# Designing a nanobody against RsfS

The target is the ribosomal silencing factor RsfS from Pseudomonadota.

Target sequence: MDSKEFKQFVIDKMEDLKARDIVDIDVSEKSTVTDNMLICSGNSKRHVVSIAQNVVYETKQAGHAPLSVEGQQEGEWVLVDLGEIVVHVMQDDTRDFYQLEKLWS

Starting nanobody, numbered sequentially along the chain: EVQLVESGGGVVQPGGSLRLSCAASGSSISTAAMAWYRQAPGKQRELVALITHLGLIVSADSVKGRFTISRVNAKDTVYLQMNSLRPEDTALYYCYMKIRIGGEIYEYWGQGTLVTVSS

Computed backbone of the complex, before any changes:
């Protein structure tokens, strides 16, 4: 699976669990390891965790096991590091507060 | 008035370590996002590491495994432990605080502490 196919695969798995407002940010100029940051919203802590866990499960099954997963206990913001892609699943209030896009620009 | 005061910068040899501190006054940091940014001469200010009020950490790839951000809310203090320092880590390091008070979002910056990595 090439990088474009893998990115779309991850996006599809986020959409399968009804992740909202998916944003794809190209960070390849700022990182030698990660090419894209995918950010999405969930409706609740449980929904955020479910989206993140689906990404974890499906990427493992596809042979691209995550390097790390952080934030599952709290469920306000779950980070799934896939190496070339980092996925951020957040509740709306947390997403609005942190504004990840601006942190890296 | 909220103030952030950094300390711990200095001159160190490549491979060395430094620990930066940021003391906040005028507000508790317990509900705030805290971060370290750095700016090298001629470059844009960049995020080094951020720690959420719940302890989730986000770090720049260039410092992963070498730098660790931490917070001690009881002291209103944030730290950056910098290990395996390289010449490219030379920069002015700024403490940053983002906090919601009464529904409004406020951002505060420290004055910066200089870190120089050279032999």
């Amino acid at each position: 699976m090439d990088s474009k196919e893998f990115k779309q695969f991850v996006i599809d798995k986020m959409e399968d669990l009804k992740a909202r407002d998916i944003v794809d940010i190209d960070v390849s100029e700022k990182s030698t390891v990660t090419d894209n940051m995918l950010i999405c919203s969930g409706n609740s802590k449980r929904h955020v965790v479910s989206i993140a866990q689906n990404v974890v499960y499906e990427t493992k099954q596809a042979g691209h096991a995550p390097l790390s997963v952080e934030g599952q206990q709290e469920g306000e913001w779950v980070l799934v590091d896939l190496g070339e892609i980092v996925v951020h699943v957040m509740q709306d209030d947390t997403r609005d507060f942190y504004q990840l896009e601006k942190l890296w620009s | 008035e909220v103030q952030l005061v950094e300390s711990g910068g200095g001159v160190v040899q490549p491979g060395g370590s430094l620990r930066l501190s940021c003391a906040a006054s005028g507000s508790s940091i317990s509900t705030a996002a805290m971060a370290w940014y750095r700016q090298a001469p001629g470059k844009q200010r960049e995020l080094v590491a951020l720690i959420t009020h719940l302890g989730l950490i986000v770090s720049a790839d260039s410092v992963k495994g070498r730098f660790t951000i931490s917070r001690v809310n009881a002291k209103d203090t944030v730290y950056l432990q910098m290990n395996s320092l390289r010449p490219e880590d030379t920069a002015l390091y700024y403490c940053y605080m983002k906090i919601r008070i009464g529904g409004e979002i406020y951002e505060y910056w420290g004055q910066g502490t200089l870190v120089t990595v050279s032999s």

All structures and binding outcomes here are computed predictions, not laboratory measurements.

## Trial 1: H to D at position 53, L to V at position 56

What do these CDR2 edits do to the template, the best design so far? They give an expected weaker binder. The binder's H53 hydrogen-bonds to target Y98, which D53 only grazes. Its L56 rests against target E70 and W77, while the shorter V56 just reaches G71 and W77. Framework A60 also loses contact with target W104.

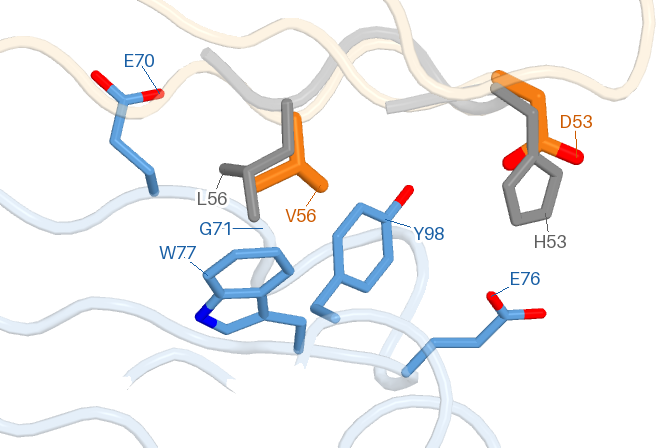
Edits at binder positions 53 and 56 near target E70, W77 and Y98, with old side chains gray, new ones orange and target residues blue. Here and below, any dashes link polar atoms that lie close in one sampled model; the text goes by what most predictions agree on, which may be fewer bonds.

## Trial 2: S to D at position 59, R to K at position 100, I to F at position 105

How do edits across CDR2 and CDR3 fare? A far weaker binder is expected, with no reliable placement on the target. In the template, R100 and I105 both lie against the target's helical F97, and S59 brushes target W104. Disturbed packing around F97 is plausible, but no edit is isolated.

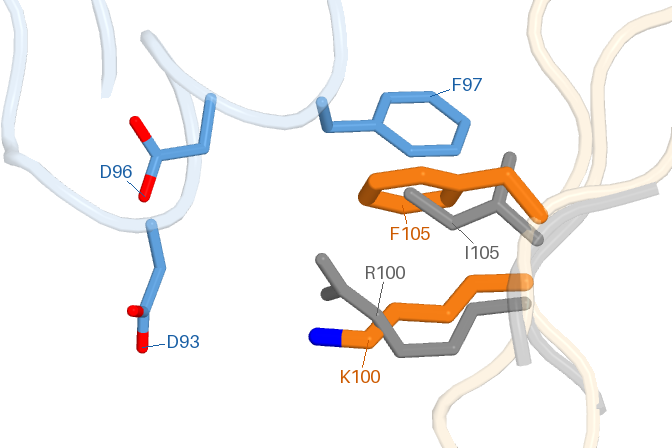
Edits at binder positions 100 and 105 near target D93, D96 and F97.

## Trial 3: L to V at position 56

What does this edit do alone? The variant is expected to be a much weaker binder, and its pose is uncertain. Valine is a carbon shorter than leucine and may cover target E70 and W77 less well. Yet the same edit accompanied a smaller loss in trial 1, so its cost seems to depend on its neighbours.

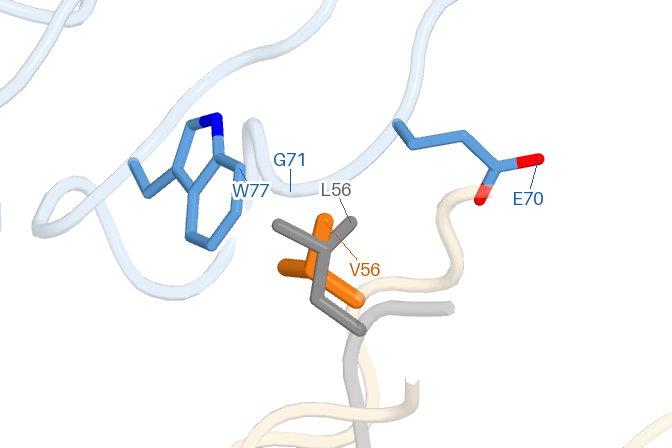
The valine edit at binder position 56 near target E70, G71 and W77.

## Trial 4: H to D at position 53, L to I at position 56, G to R at position 102

And with isoleucine at 56, alongside two new charges? The expectation is a weaker binder. I56 retains contact with target W77 but gives up E70, and D53 again lacks the hydrogen bond to target Y98. Binder A60 slips from target W104, while CDR3 position 102 makes no lasting contact before or after.

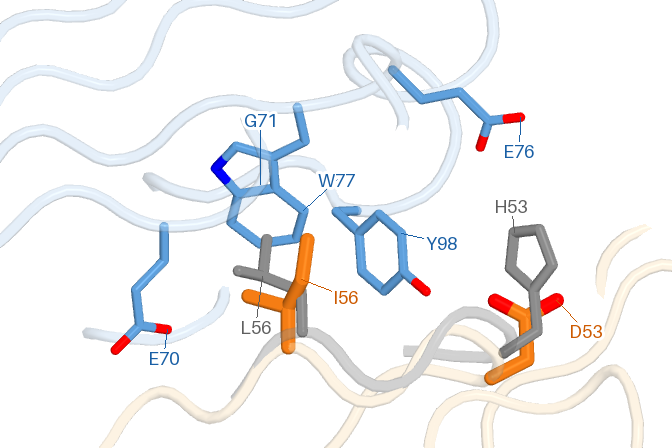
Edits at binder positions 53 and 56 near target E70, W77 and Y98.

## Trial 5: T to P at position 52, L to M at position 54

How does CDR2 respond to proline and methionine? This design is expected to be a far weaker binder, with no dependable pose. The template's T52 sits against target W77 and Y98, and its L54 against E74 and E76. Proline restricts the backbone and could distort the loop, though it is not tested alone.

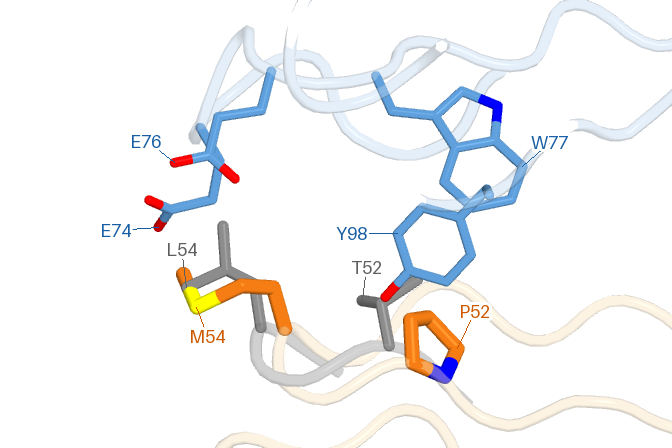
Edits at binder positions 52 and 54 near target E74, E76, W77 and Y98.

## Trial 6: I to T at position 57

Does a hydroxyl group matter here? Predicted binding is essentially unchanged, and the edit is not kept. This CDR2 position goes from no steady contact to glancing ones with target E70 and L79, apparently too light to matter.

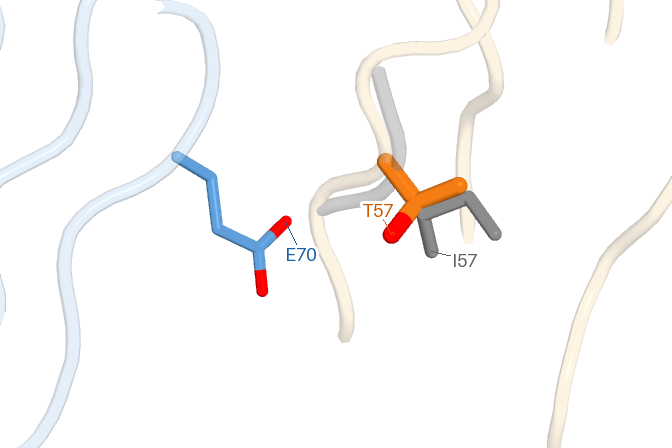
The threonine edit at binder position 57 near target E70.

## Trial 7: L to M at position 54, L to F at position 56, I to L at position 99

What comes of exchanging hydrophobic side chains? A weaker binder is expected. M54 keeps target E74 but loses E76. F56 adds target V78 to E70 and W77, and binder H53 gains a backbone hydrogen bond with target Y98. CDR3 position 99 still only skims target F97. These mixed changes do not clearly explain the decline.

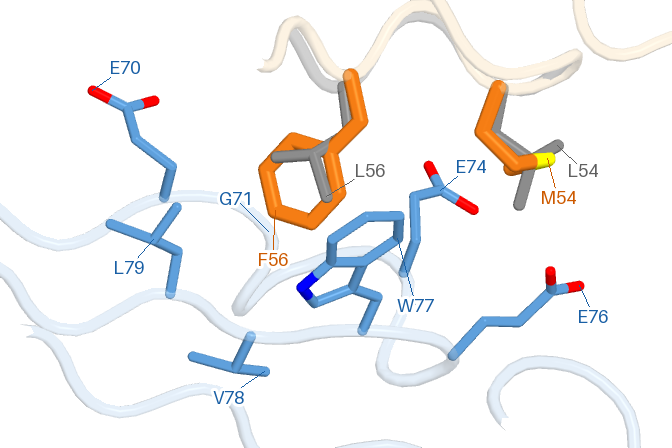
Edits at binder positions 54 and 56 near target E70, E74, E76, W77 and V78.

## Trial 8: T to F at position 52, L to T at position 56, R to V at position 100

What if side-chain sizes change in both loops? The result is expected to be a much weaker binder, and it cannot be placed with confidence. The original residues meet target E70, W77, F97 and Y98. F52 might crowd that surface while T56 and V100 fall short of it, but their effects cannot be separated.

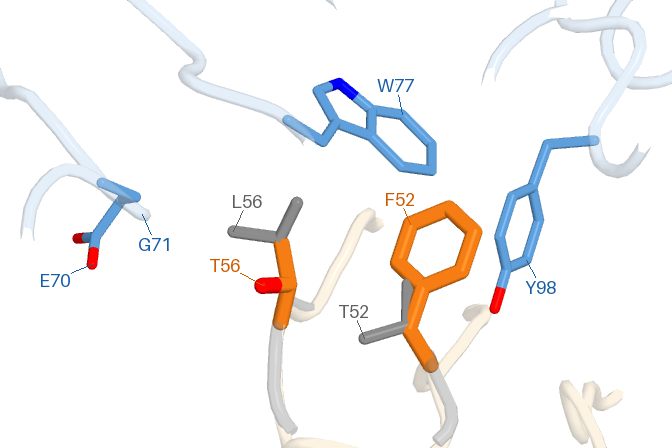
Edits at binder positions 52 and 56, laid onto the earlier design's pose, near target E70, W77 and Y98.

## Trial 9: L to F at position 50, S to A at position 59

What follows from adding a ring and removing a hydroxyl in CDR2? This pair is expected to make a weaker binder. F50 reaches target W77 as well as leucine's partners, Y98 and L103. However, binder positions 59 and 60 both lose touch with target W104, perhaps because the ring shifts the fit.

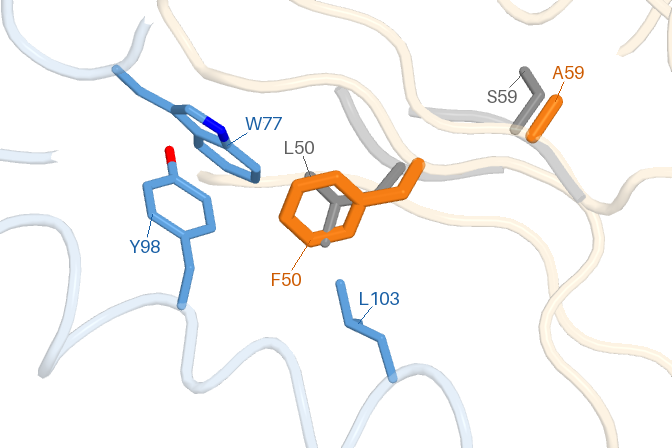
Edits at binder positions 50 and 59, shown with target W77, Y98 and L103.

## Trial 10: L to Y at position 54, K to R at position 98, I to T at position 99

Where does this combination land? It is expected to bind about as well as the template, which stays. Y54 preserves contact with target E74 and E76, and T99 stays marginal. In CDR3, R98 keeps lysine's packing and backbone hydrogen bond with target F97 and adds a hydrogen bond to Q99, but approaches the like-charged K102.

Elsewhere, binder E107 forms a salt bridge with that lysine, Y37 hydrogen-bonds to the backbone of target L103, and D61 meets target V33. Binder H53 loses its bond to Y98. Gains and losses may cancel.

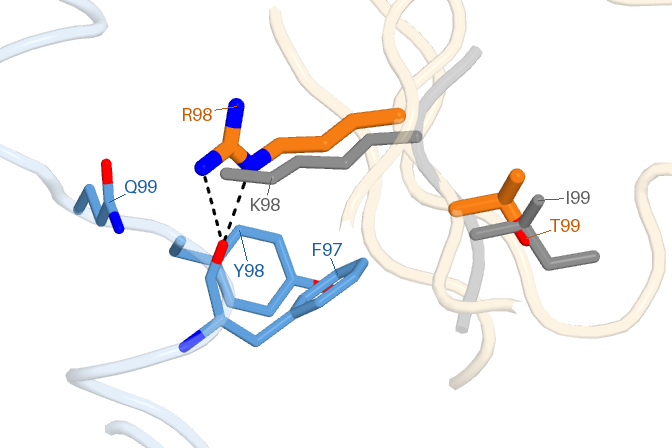
Edits at binder positions 98 and 99 near target F97, Y98 and Q99.

## Trial 11: H to D at position 53, I to T at position 57

What happens when these familiar edits meet? Together they are expected to make a stronger binder, which becomes the template. D53 gives up the hydrogen bond to target Y98 and sits near the like-charged E76, while T57 lightly touches target E70. These contacts do not explain the gain. Since T57 alone changed little, D53 appears to contribute in this combination.

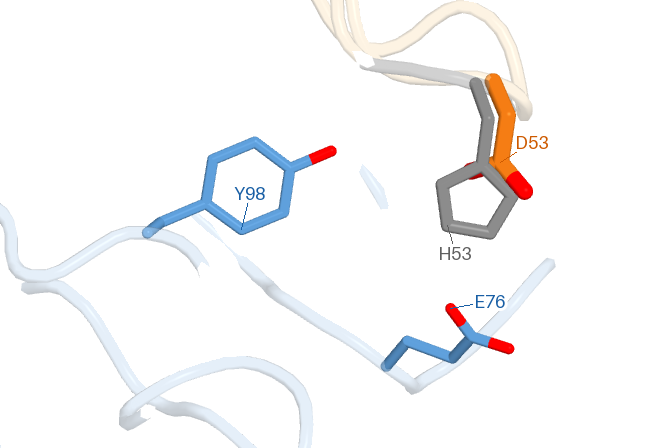
The aspartate edit at binder position 53 near target E76 and Y98.

## Trial 12: L to K at position 54

What does a positive charge do here? A stronger binder is expected, and the edit joins the template. Leucine offered only nonpolar contact to the target's acidic loop residues E74 and E76. Lysine still lies along E74 and forms a salt bridge with E76. That pairing is the likely benefit, and it may also offset the neighbouring D53.

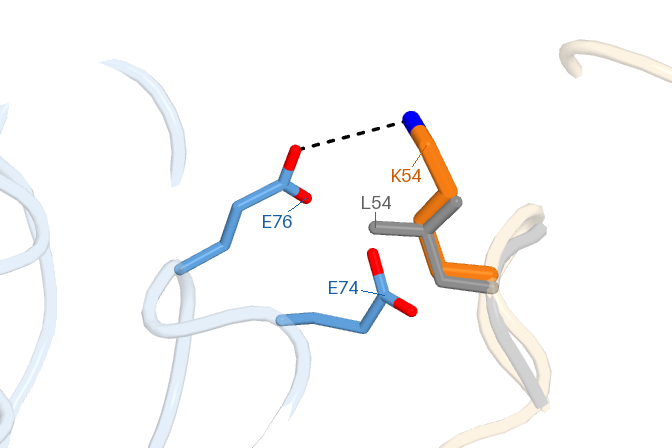
The lysine edit at binder position 54 near target E74 and E76.

## Trial 13: A to P at position 33, K to V at position 54

How do proline in CDR1 and valine in CDR2 compare with the template? They are expected to yield a far weaker binder, without a trustworthy pose. Valine cannot form the salt bridge to target E76, and proline may disturb the fit of position 33 against target F97 and Y98. Either could be responsible.

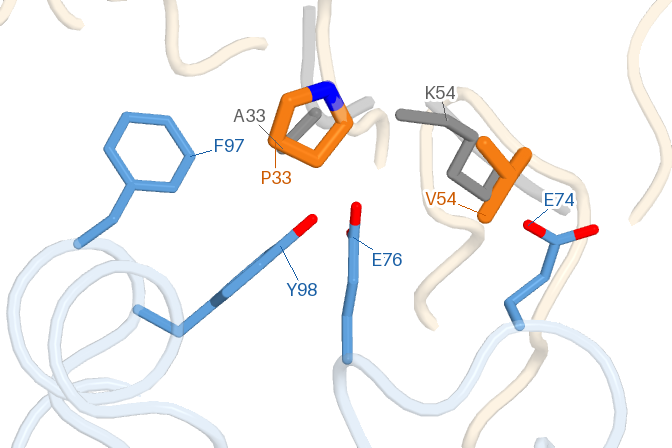
Edits at binder positions 33 and 54 near target E74, E76, F97 and Y98.

## Trial 14: T to S at position 52, I to N at position 99

What about serine in CDR2 and asparagine in CDR3? The variant is expected to be a stronger binder, so both edits carry forward. S52 still contacts target W77 and Y98, N99 remains at the fringe of target F97, and binder L50 newly reaches W77. Removing threonine's methyl group may allow a closer fit, although N99 could also contribute.

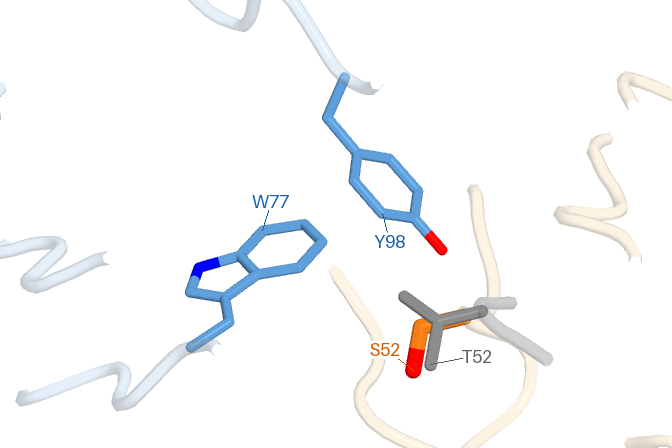
The serine edit at binder position 52 near target W77 and Y98.

## Trial 15: S to A at position 59

Does this hydroxyl matter by itself? Expected binding hardly moves, and the template stands. Serine and alanine both just brush target W104, suggesting that the hydroxyl adds little.

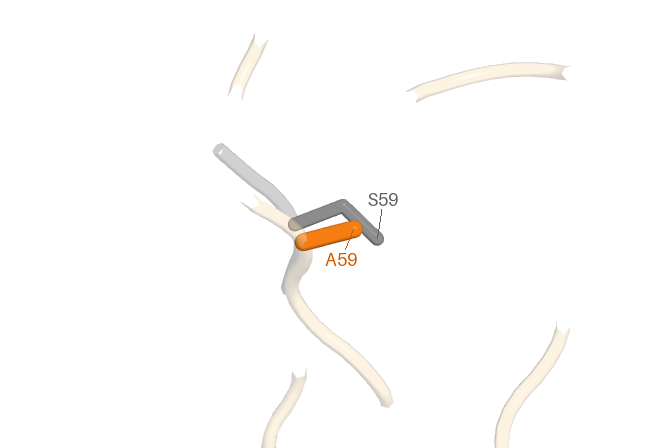
The alanine edit at binder position 59, with no target residue close enough to draw.

## Trial 16: G to R at position 55, L to V at position 56, S to A at position 59

What does this CDR2 trio do? It is expected to produce a stronger binder, and all three edits are kept. R55 lightly contacts target E70, where glycine had no steady partner. V56 releases E70 but holds target W77 and L79, and binder T57 now hydrogen-bonds to E70. A59 still grazes target W104.

Valine, so costly in trial 3, may be accommodated because polar neighbours now engage the glutamate, though no single edit can be credited.

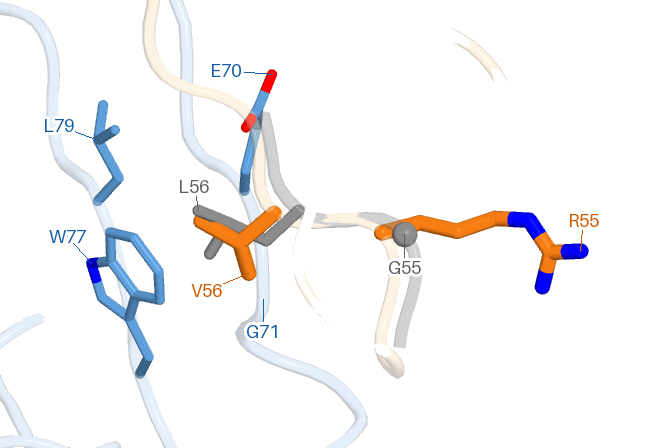
Edits at binder positions 55 and 56 near target E70, G71, W77 and L79.

## The final design

Trial 16 gives the best design overall, with a confidently modelled interface. It is expected to be a far stronger binder than the starting nanobody.

Final sequence: EVQLVESGGGVVQPGGSLRLSCAASGSSISTAAMAWYRQAPGKQRELVALISDKRVTVAADSVKGRFTISRVNAKDTVYLQMNSLRPEDTALYYCYMKNRIGGEIYEYWGQGTLVTVSS

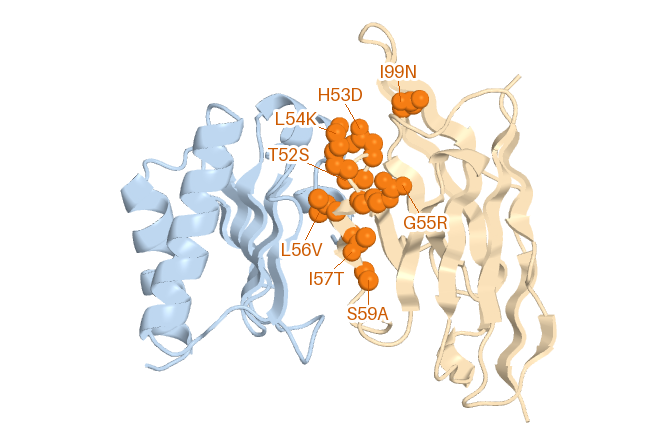
The whole final complex, with the target pale blue, the binder pale orange and side chains that differ from the start as orange spheres.

## What this target wants from a binder

The predictions favor modestly sized side chains over the target's hydrophobic surface. Binder L47, L50, S52, V56 and V58 together cover target W77, L79, Y98, L103 and W104. Small A33 lies against F97 and Y98, while the longer K98, R100 and I105 gather around F97.

At the acidic edge, they favor positive or hydrogen-bonding partners, most clearly K54 for target E76, along with T57 for E70. Binder K98, R100 and D61 add hydrogen bonds to the F97 backbone, the D93 backbone and S31, respectively.

They disfavor shortening position 56 without supporting changes nearby. Proline at 33 or 52, phenylalanine at 50, 52 or 56, and replacements of R100 appear only in designs predicted to be weaker, though always alongside other edits.